# Minibinder mutations at the interface with a Phytophthora PfkB domain protein

The target was a carbohydrate kinase PfkB domain-containing protein from Phytophthora.

Target sequence: MTQTRRHILVVGSVGAYIVVEVDRMPARGETLSASKSDTGNVYPGGKGDNQAATIAKLIGADHPTLTTKMACQFGNDNHGNMIKETLQSVGVDTSLSSQAKCSSGLAVVFVYPDGDNSIVIVSGANSA

Starting binder sequence: GSVKKYKVGDITAFVDEDGNITIIAKDDDEYDYYSSYYKYYNDYYEDIPEDVKELLKKIYKNQ

Folding the sequences together gives this model.
């Protein structure tokens, strides 16, 4: 039997996560080095991004009959471009998504040695 | 109608008569950046939520 092509469309939000491992927060005016040299990377995030990426991984980019699609608003910045490109790299079709007028939502997560964290959030396109 | 609603855990999915699936994954007024961090920081999607797996299974079975 021939199966028709189908899609799984995720409608949701995306944002950028910056994770910095630190021994402590700097005091006002202080400059500190992070506790790890490979920290400070920016990761895609948000409920929509997490679901679309997970589904795309589960079914595979070359699935014969299923395509994962995403409908969201990417921020009008380099973070929005990075998030879009990362979704595309795991096989998500972003053709139904648009670019927002504002910058991406952003979370800066400071992670301490004991596993606690401090977070600074900038809502960006998610709140528009 | 020709559109069926499925709910598994926190996932609500709509399946049309052609078998296309729409999943609504919008943030309400809450933001869970730490959950997103955990998933990406491990560089692996091995821990795919069971509700996503069950949804995909149901969709294939309802062909």
């Amino acid at each position: 039997m021939t199966q028709t092509r189908r899609h799984i469309l995720v409608v949701g939000s995306v944002g950028a996560y910056i994770v910095v491992e630190v021994d402590r927060m700097p005091a006002r005016g202080e400059t500190l080095s992070a506790s790890k040299s490979d920290t400070g990377n920016v990761y895609p995030g948000g409920k929509g991004d997490n679901q679309a990426a997970t589904i795309a991984k589960l079914i595979g980019a070359d699935h014969p009959t299923l395509t994962t699609k995403m409908a969201c608003q990417f921020g009008n910045d380099n973070h929005g471009n990075m998030i879009k490109e990362t979704l595309q790299s795991v096989g998500v079709d972003t053709s139904l998504s648009s670019q927002a007028k504002c910058s991406s939502g952003l979370a800066v997560v400071f992670v301490y040695p004991d596993g606690d964290n401090s977070i600074v959030i900038v809502s960006g396109a998610n709140s528009a | 109608g020709s559109v069926k609603k499925y709910k598994v855990g926190d996932i609500t999915a709509f399946v049309d008569e052609d078998g296309n699936i729409t999943i609504i994954a919008k943030d309400d007024d809450e933001y869970d950046y730490y959950s997103s961090y955990y998933k990406y920081y491990n560089d692996y999607y091995e821990d795919i939520p069971e509700d996503v797996k069950e949804l995909l299974k149901k969709i294939y079975k309802n062909q």

All structures and outcomes described here were computed from models of the binding interface, and none was measured.

## The binder's loop and helix

The first design put asparagine in place of both Lys26 and Tyr33 of the starting binder, which served as the reference. Lys26, in a loop, grazed target Val11, Gly12 and Lys47, while Tyr33, in the helix, rested against target Tyr17 and Ile121. Predicted affinity stayed about level, and the reference was kept. Asn26 made only faint contacts, Asn33 had no steady partner, and the binder shifted, losing other helix contacts. Tyr33 therefore seemed dispensable in this pose.

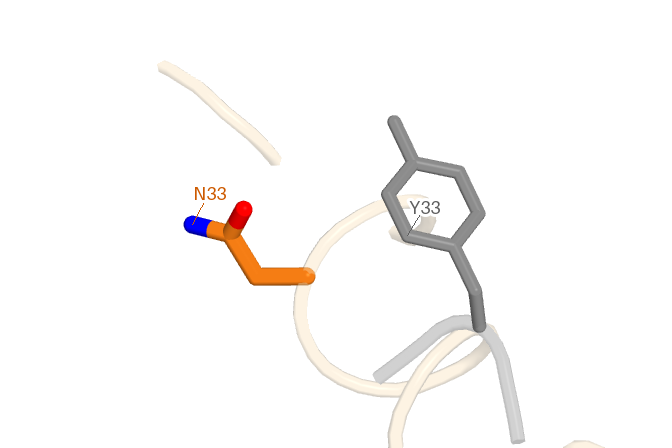
Asparagine (orange) in place of Tyr33 (gray), with the old binder overlaid on the new pose and no target residue (blue in close-ups) near enough to draw. Dashes in these pictures mark polar contacts in a single prediction; the text follows the consensus of the predictions, so the two can differ.

Next came valine in place of Ala25 and methionine in place of Ile59. Ala25 lay against target Lys47 and Gln51 and formed backbone hydrogen bonds with target Val11 and Gly48; Ile59 had no steady contact. The modelled interface probably bound worse. Met59 reached target Ile55, but Val25 lost the Gly48 bond and several helix contacts disappeared as the binder moved. Branching close to the backbone may have fitted poorly at position 25.

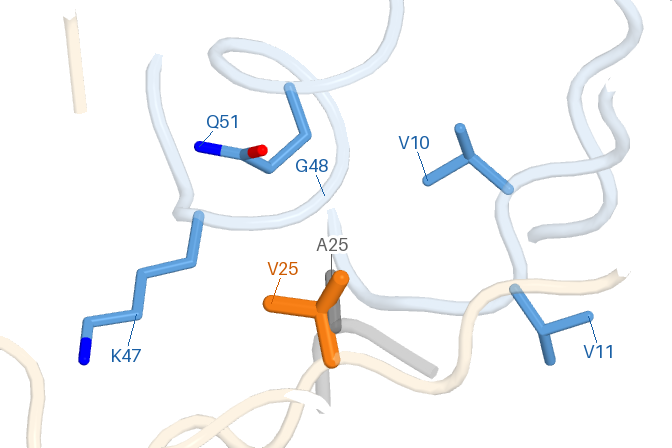
Valine in place of Ala25, beside target Val11, Lys47, Gly48 and Gln51.

Another design placed lysine at Glu46, which brushed target Lys57, and methionine at Ile48, which sat against target Thr54 and Leu58. Predicted affinity went down, and the complex could not be modelled reliably. Charge repulsion from target Lys57 or a poorer hydrophobic fit could each have contributed.

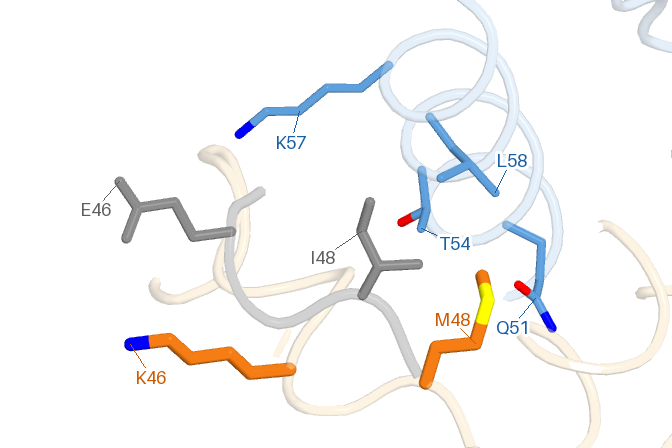
Lysine in place of Glu46 and methionine in place of Ile48, overlaid on the earlier pose near target Thr54, Lys57 and Leu58.

## The paired strands and flanking helix

Phenylalanine in place of Ile23 was combined with tyrosine in place of Leu56. Ile23, in the binder's third strand, paired through its backbone with target Leu9 and Val11, while Leu56 touched target Leu58. This binder was predicted to underperform the reference and had no dependable pose. Either aromatic ring may have been too bulky for its site.

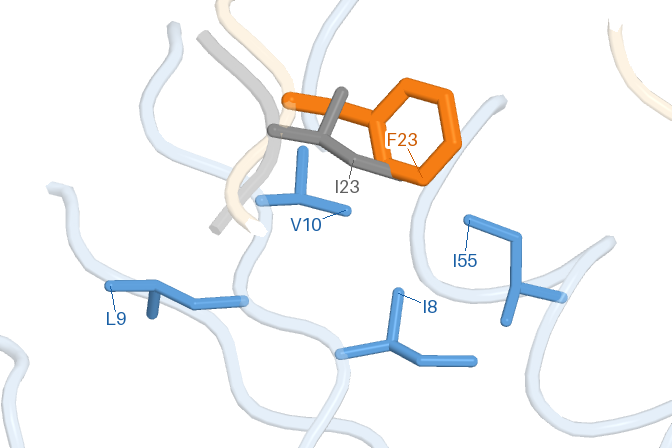
Phenylalanine in place of Ile23, near target Ile8, Leu9, Val10 and Ile55.

The following design carried tryptophan in place of Tyr31, which skimmed target Tyr17, and leucine in place of the non-contacting Ile59. After these mutations, predicted binding was essentially unaltered, and neither was retained. Trp31 still only skimmed target Tyr17, and Leu59 found no partner. Both positions were apparently too peripheral for similar side chains to matter.

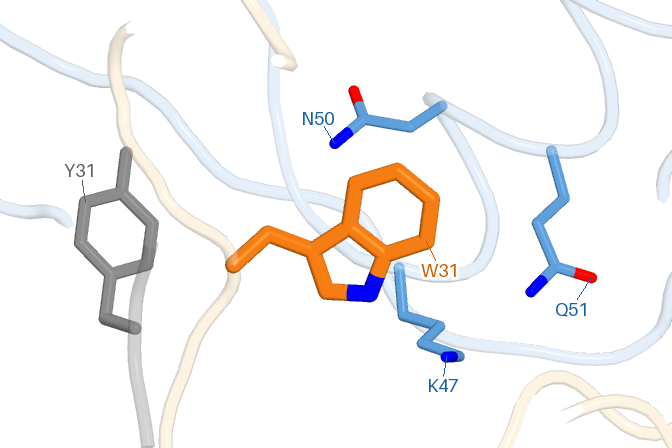
Tryptophan in place of Tyr31, with the old binder overlaid on the new pose, near target Lys47, Asn50 and Gln51.

Glutamine was then put in place of Asp32 and leucine in place of Tyr60. Asp32 had lightly touched target Tyr17, and Tyr60 target His63 and Leu66. Computed affinity held roughly level, leaving the reference unchanged. Neither new residue engaged the target, suggesting that the original light contacts contributed little.

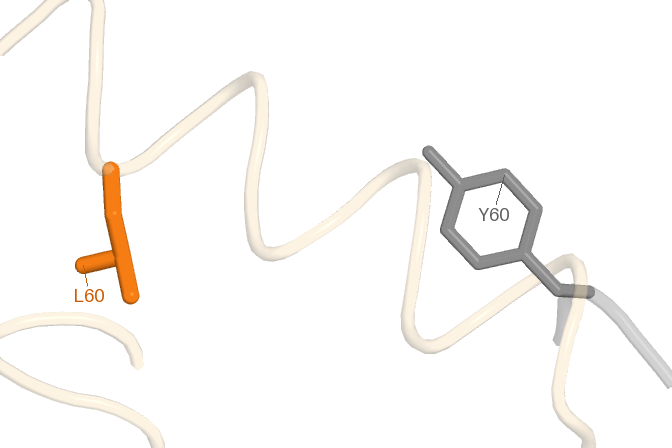
Leucine in place of Tyr60, with the old binder overlaid on the new pose and no target residue within drawing range.

Lysine in place of Tyr60 was paired with aspartate in place of Asn20, a strand residue that lay against target His7 and hydrogen-bonded to its side chain and backbone. The interface was predicted to bind worse, and its geometry was uncertain. Aspartate lacks asparagine's side-chain hydrogen-bond donor, a plausible cause, although Lys60 could not be excluded.

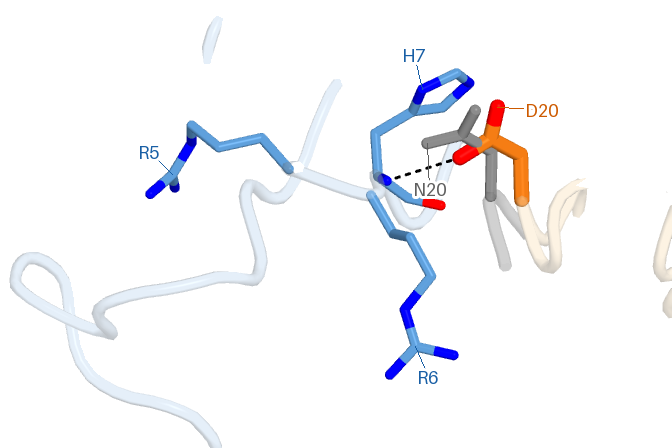
Aspartate in place of Asn20, beside target Arg5, Arg6 and His7.

Near the binder's C-terminus, glycine went in place of Ile59 and tryptophan in place of Gln63, which leaned on target Arg6. The affinity prediction dropped, with no trustworthy pose. Although Ile59 made no steady contact, glycine there may have weakened the helix; the bulky tryptophan was another possible cause.

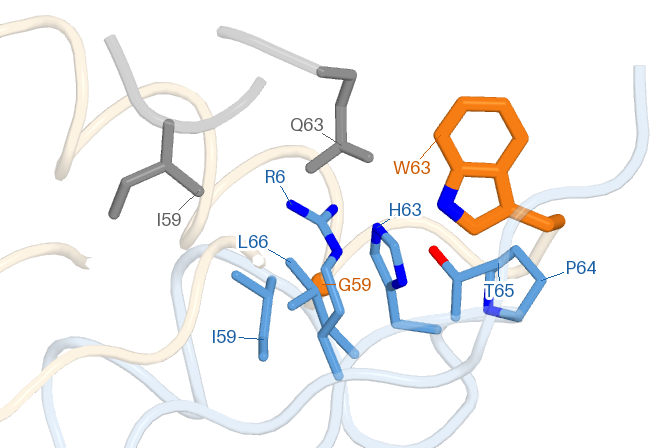
Glycine in place of Ile59 and tryptophan in place of Gln63, overlaid on the earlier pose near target Arg6, His63 and Leu66.

The next design had asparagine in place of Ile21 and tryptophan in place of Tyr37. Ile21 paired with the backbone of target His7 and Leu9 and nestled against target Ile8; Tyr37 covered target Val19 and Val111. This binder fell far short of the reference in the prediction and could not be placed reliably. A polar amide in a hydrophobic strand position was probably costly, and the larger ring may have added strain.

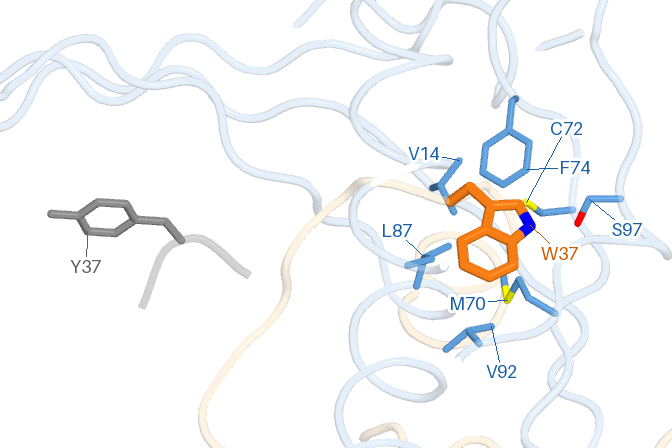
Tryptophan in place of Tyr37, overlaid on the earlier pose near target Val14, Met70, Cys72 and Phe74.

Tryptophan in place of Thr22, which touched target Leu9, accompanied leucine in place of Ser36, which hydrogen-bonded to target Tyr17, Asn50 and the backbone of Gly46. Predicted binding was reduced, and no convincing complex emerged. Leucine could not replace the serine hydroxyl, and both mutations added bulk that may not have fitted.

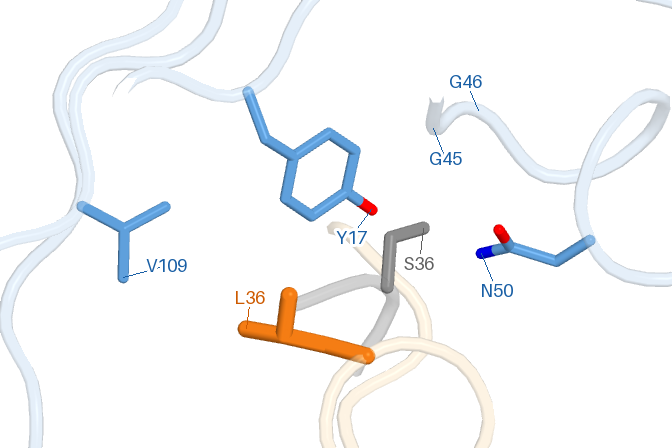
Leucine in place of Ser36, near target Tyr17, Gly46 and Asn50.

Asparagine in place of Ile21 returned, now with asparagine in place of Ile48, so that the residues against target Ile8 and target Leu58 both became polar. Predicted affinity fell sharply, and the pose was unresolved. Two large losses sharing Asn21 suggested a need for a hydrophobic side chain there, though that mutation was never tested alone.

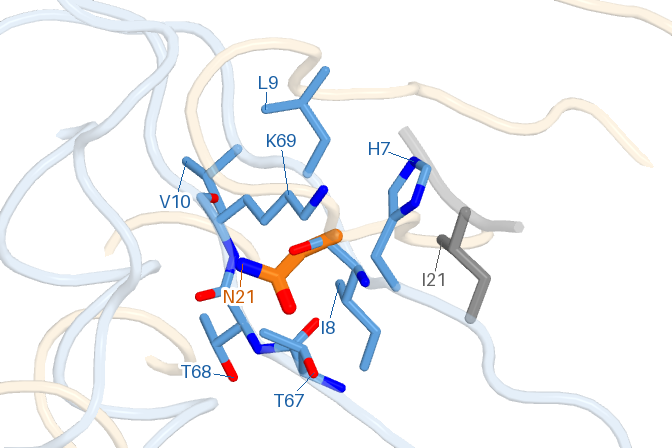
Asparagine in place of Ile21, overlaid on the earlier pose near target His7, Ile8, Leu9 and Val10.

Tyrosine in place of the strand-pairing Ile23 was tried with tryptophan in place of Tyr37, the neighbour of target Val19 and Val111. The modelled interface bound worse and lacked a reliable arrangement. As with phenylalanine, a ring at position 23 may have disturbed the pairing, but Trp37 could also have been responsible.

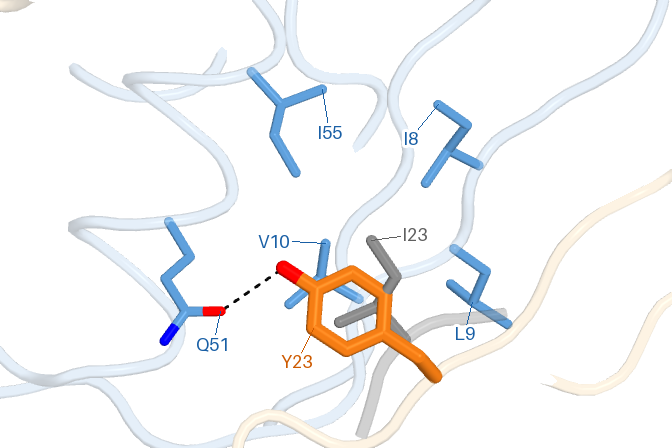
Tyrosine in place of Ile23, near target Ile8, Val10, Gln51 and Ile55.

A further design introduced aspartate in place of Tyr33 and glutamate in place of Tyr60, removing the rings beside target Tyr17 and target Leu66. The affinity prediction was flat, so the reference stood. Neither acid made steady contact, and the binder moved. This agreed with the earlier indications that neither tyrosine was essential to the starting design.

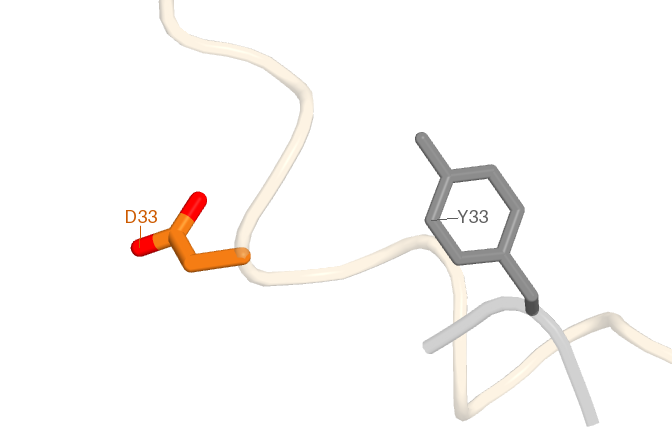
Aspartate in place of Tyr33, with the old binder overlaid on the new pose and no target residue close enough to show.

Glutamine in place of Asn20 and valine in place of Ile23 altered the residues bonded to target His7 and to target Leu9 and Val11, respectively. The binder was predicted to perform far below the reference, with no credible pose. One side chain gained a single carbon and the other lost one, suggesting that the strand demanded a precise fit at one or both positions.

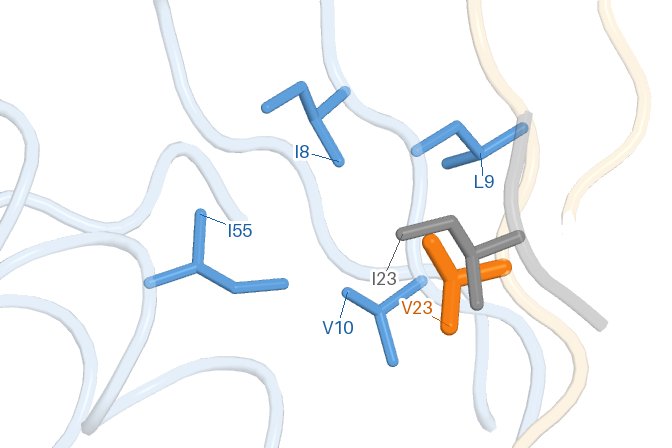
Valine in place of Ile23, near target Ile8, Leu9, Val10 and Ile55.

## The loop and helix across the target's face

Methionine in place of Ala25, beside target Lys47 and Gln51, was combined with leucine in place of Tyr31, at the edge of target Tyr17. Predicted binding was much the same, and the mutations were set aside. Met25 lost the backbone bond to target Gly48, as valine had, so that loss alone need not be harmful. Leu31 reached target Ile119 and binder Tyr34 met target Tyr17 and Val109, perhaps compensating.

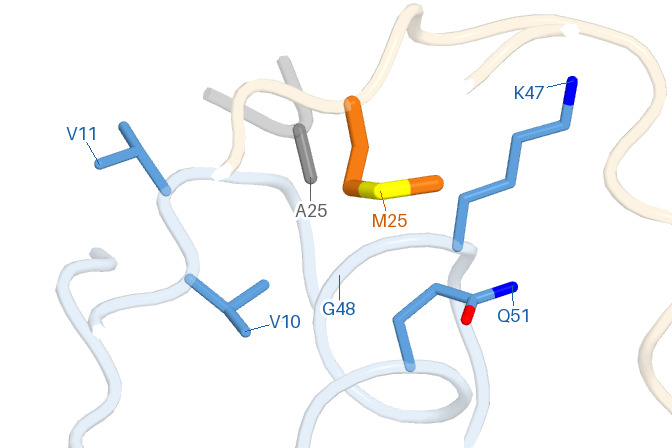
Methionine in place of Ala25, beside target Val11, Lys47, Gly48 and Gln51.

Tyrosine was next put in place of Ser35, which had no steady contact, and leucine in place of Val52, which only grazed target Gln51, Ile55 and Leu58. Predicted affinity rose, and this design became the reference. Leu52 settled against target Thr54 and Ile55, while Tyr35 merely brushed target Tyr17. Leucine's longer reach was the likelier explanation, although the shifted binder also gained a backbone hydrogen bond from its Asp18 to target Arg6.

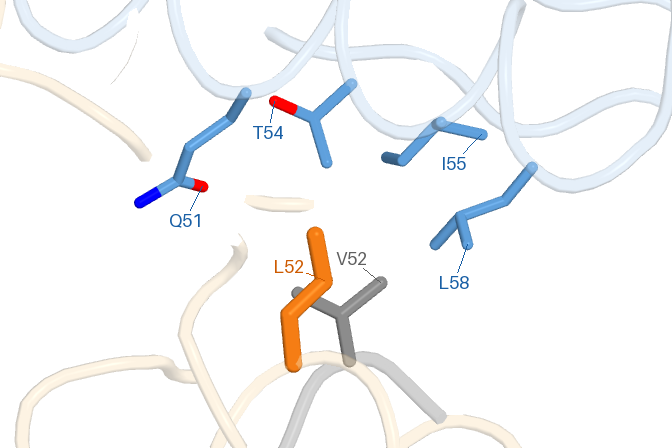
Leucine in place of Val52, near target Gln51, Thr54, Ile55 and Leu58.

On that background came glutamate in place of Asp27, which hydrogen-bonded to target Ser13, and lysine in place of Pro49, which had no steady partner. The interface was predicted to bind better, and both mutations were carried forward. Glu27 kept the Ser13 bond, lay against target Gly46 and Lys47, and bonded to the latter's backbone. Lys49 stretched along target Thr54 and Leu58. Both longer side chains plausibly helped, as might removing a proline from the helix.

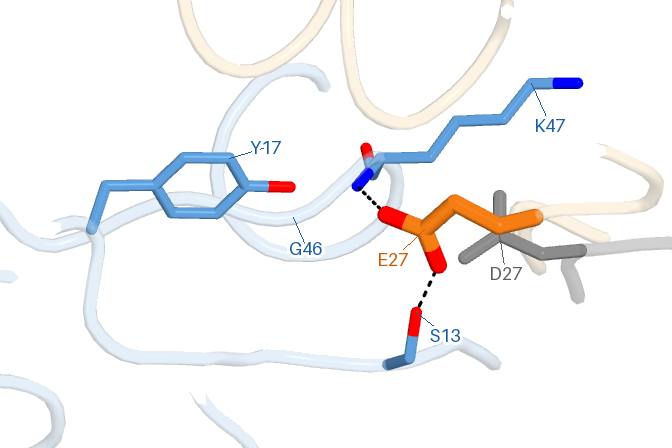
Glutamate in place of Asp27, beside target Ser13, Gly46 and Lys47.

Proline in place of Ile24, which scarcely met target Val11, was combined with leucine in place of Tyr37, by then resting on target Tyr17, Val19 and Val109. The affinity prediction went up, and this design replaced the reference. Pro24 remained marginal, whereas Leu37 moved onto target Gly15, Leu106 and Ala107. Binder Tyr33 now lay against target Ser13 and Val14, hydrogen-bonding to the Val14 backbone. The smaller leucine may have let the helix reseat, though proline could also have influenced the pose.

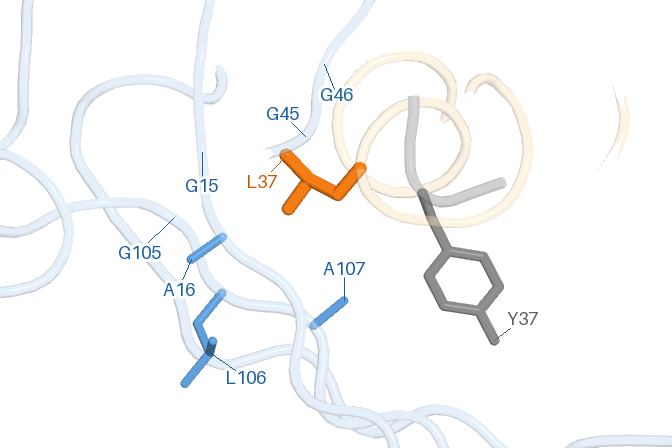
Leucine in place of Tyr37, with the old binder overlaid on the new pose, near target Gly15, Leu106 and Ala107.

## The interface as a whole

That last design was the best overall, with a confidently modelled interface and predicted binding far better than at the start. It carried Pro24, Glu27, Tyr35, Leu37, Lys49 and Leu52.

Final binder sequence: GSVKKYKVGDITAFVDEDGNITIPAKEDDEYDYYYSLYKYYNDYYEDIKEDLKELLKKIYKNQ

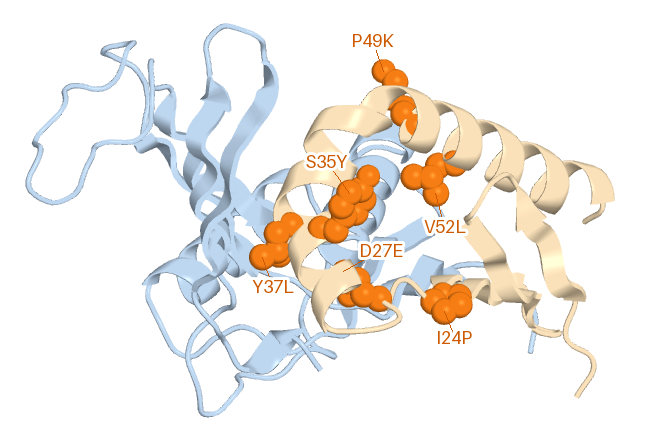
The final complex, with the target in pale blue, the binder in pale orange and side chains differing from the start as orange spheres.

The predictions favored an intact binder strand paired with target His7 to Val11: asparagine at position 20 for hydrogen bonding, and isoleucine at 21 and 23. In the loop, they favored keeping Ala25 and having glutamate at 27 to reach target Ser13 and Lys47.

Along the helix, they favored leucine at 37 against target Leu106 and Ala107, flanked by binder Tyr33, Tyr34 and Tyr38, the last covering target Tyr17, Val19 and Val109. Target Thr54, Ile55 and Leu58 suited long aliphatic surfaces, supplied by binder Leu52 and the hydrocarbon stem of Lys49.

Because every mutation was tested with a partner, individual effects remained inferences. With that limit, the predictions argued against replacing binder Asn20, making Ile21 polar, resizing Ile23, placing tryptophan at 37 or introducing glycine at 59.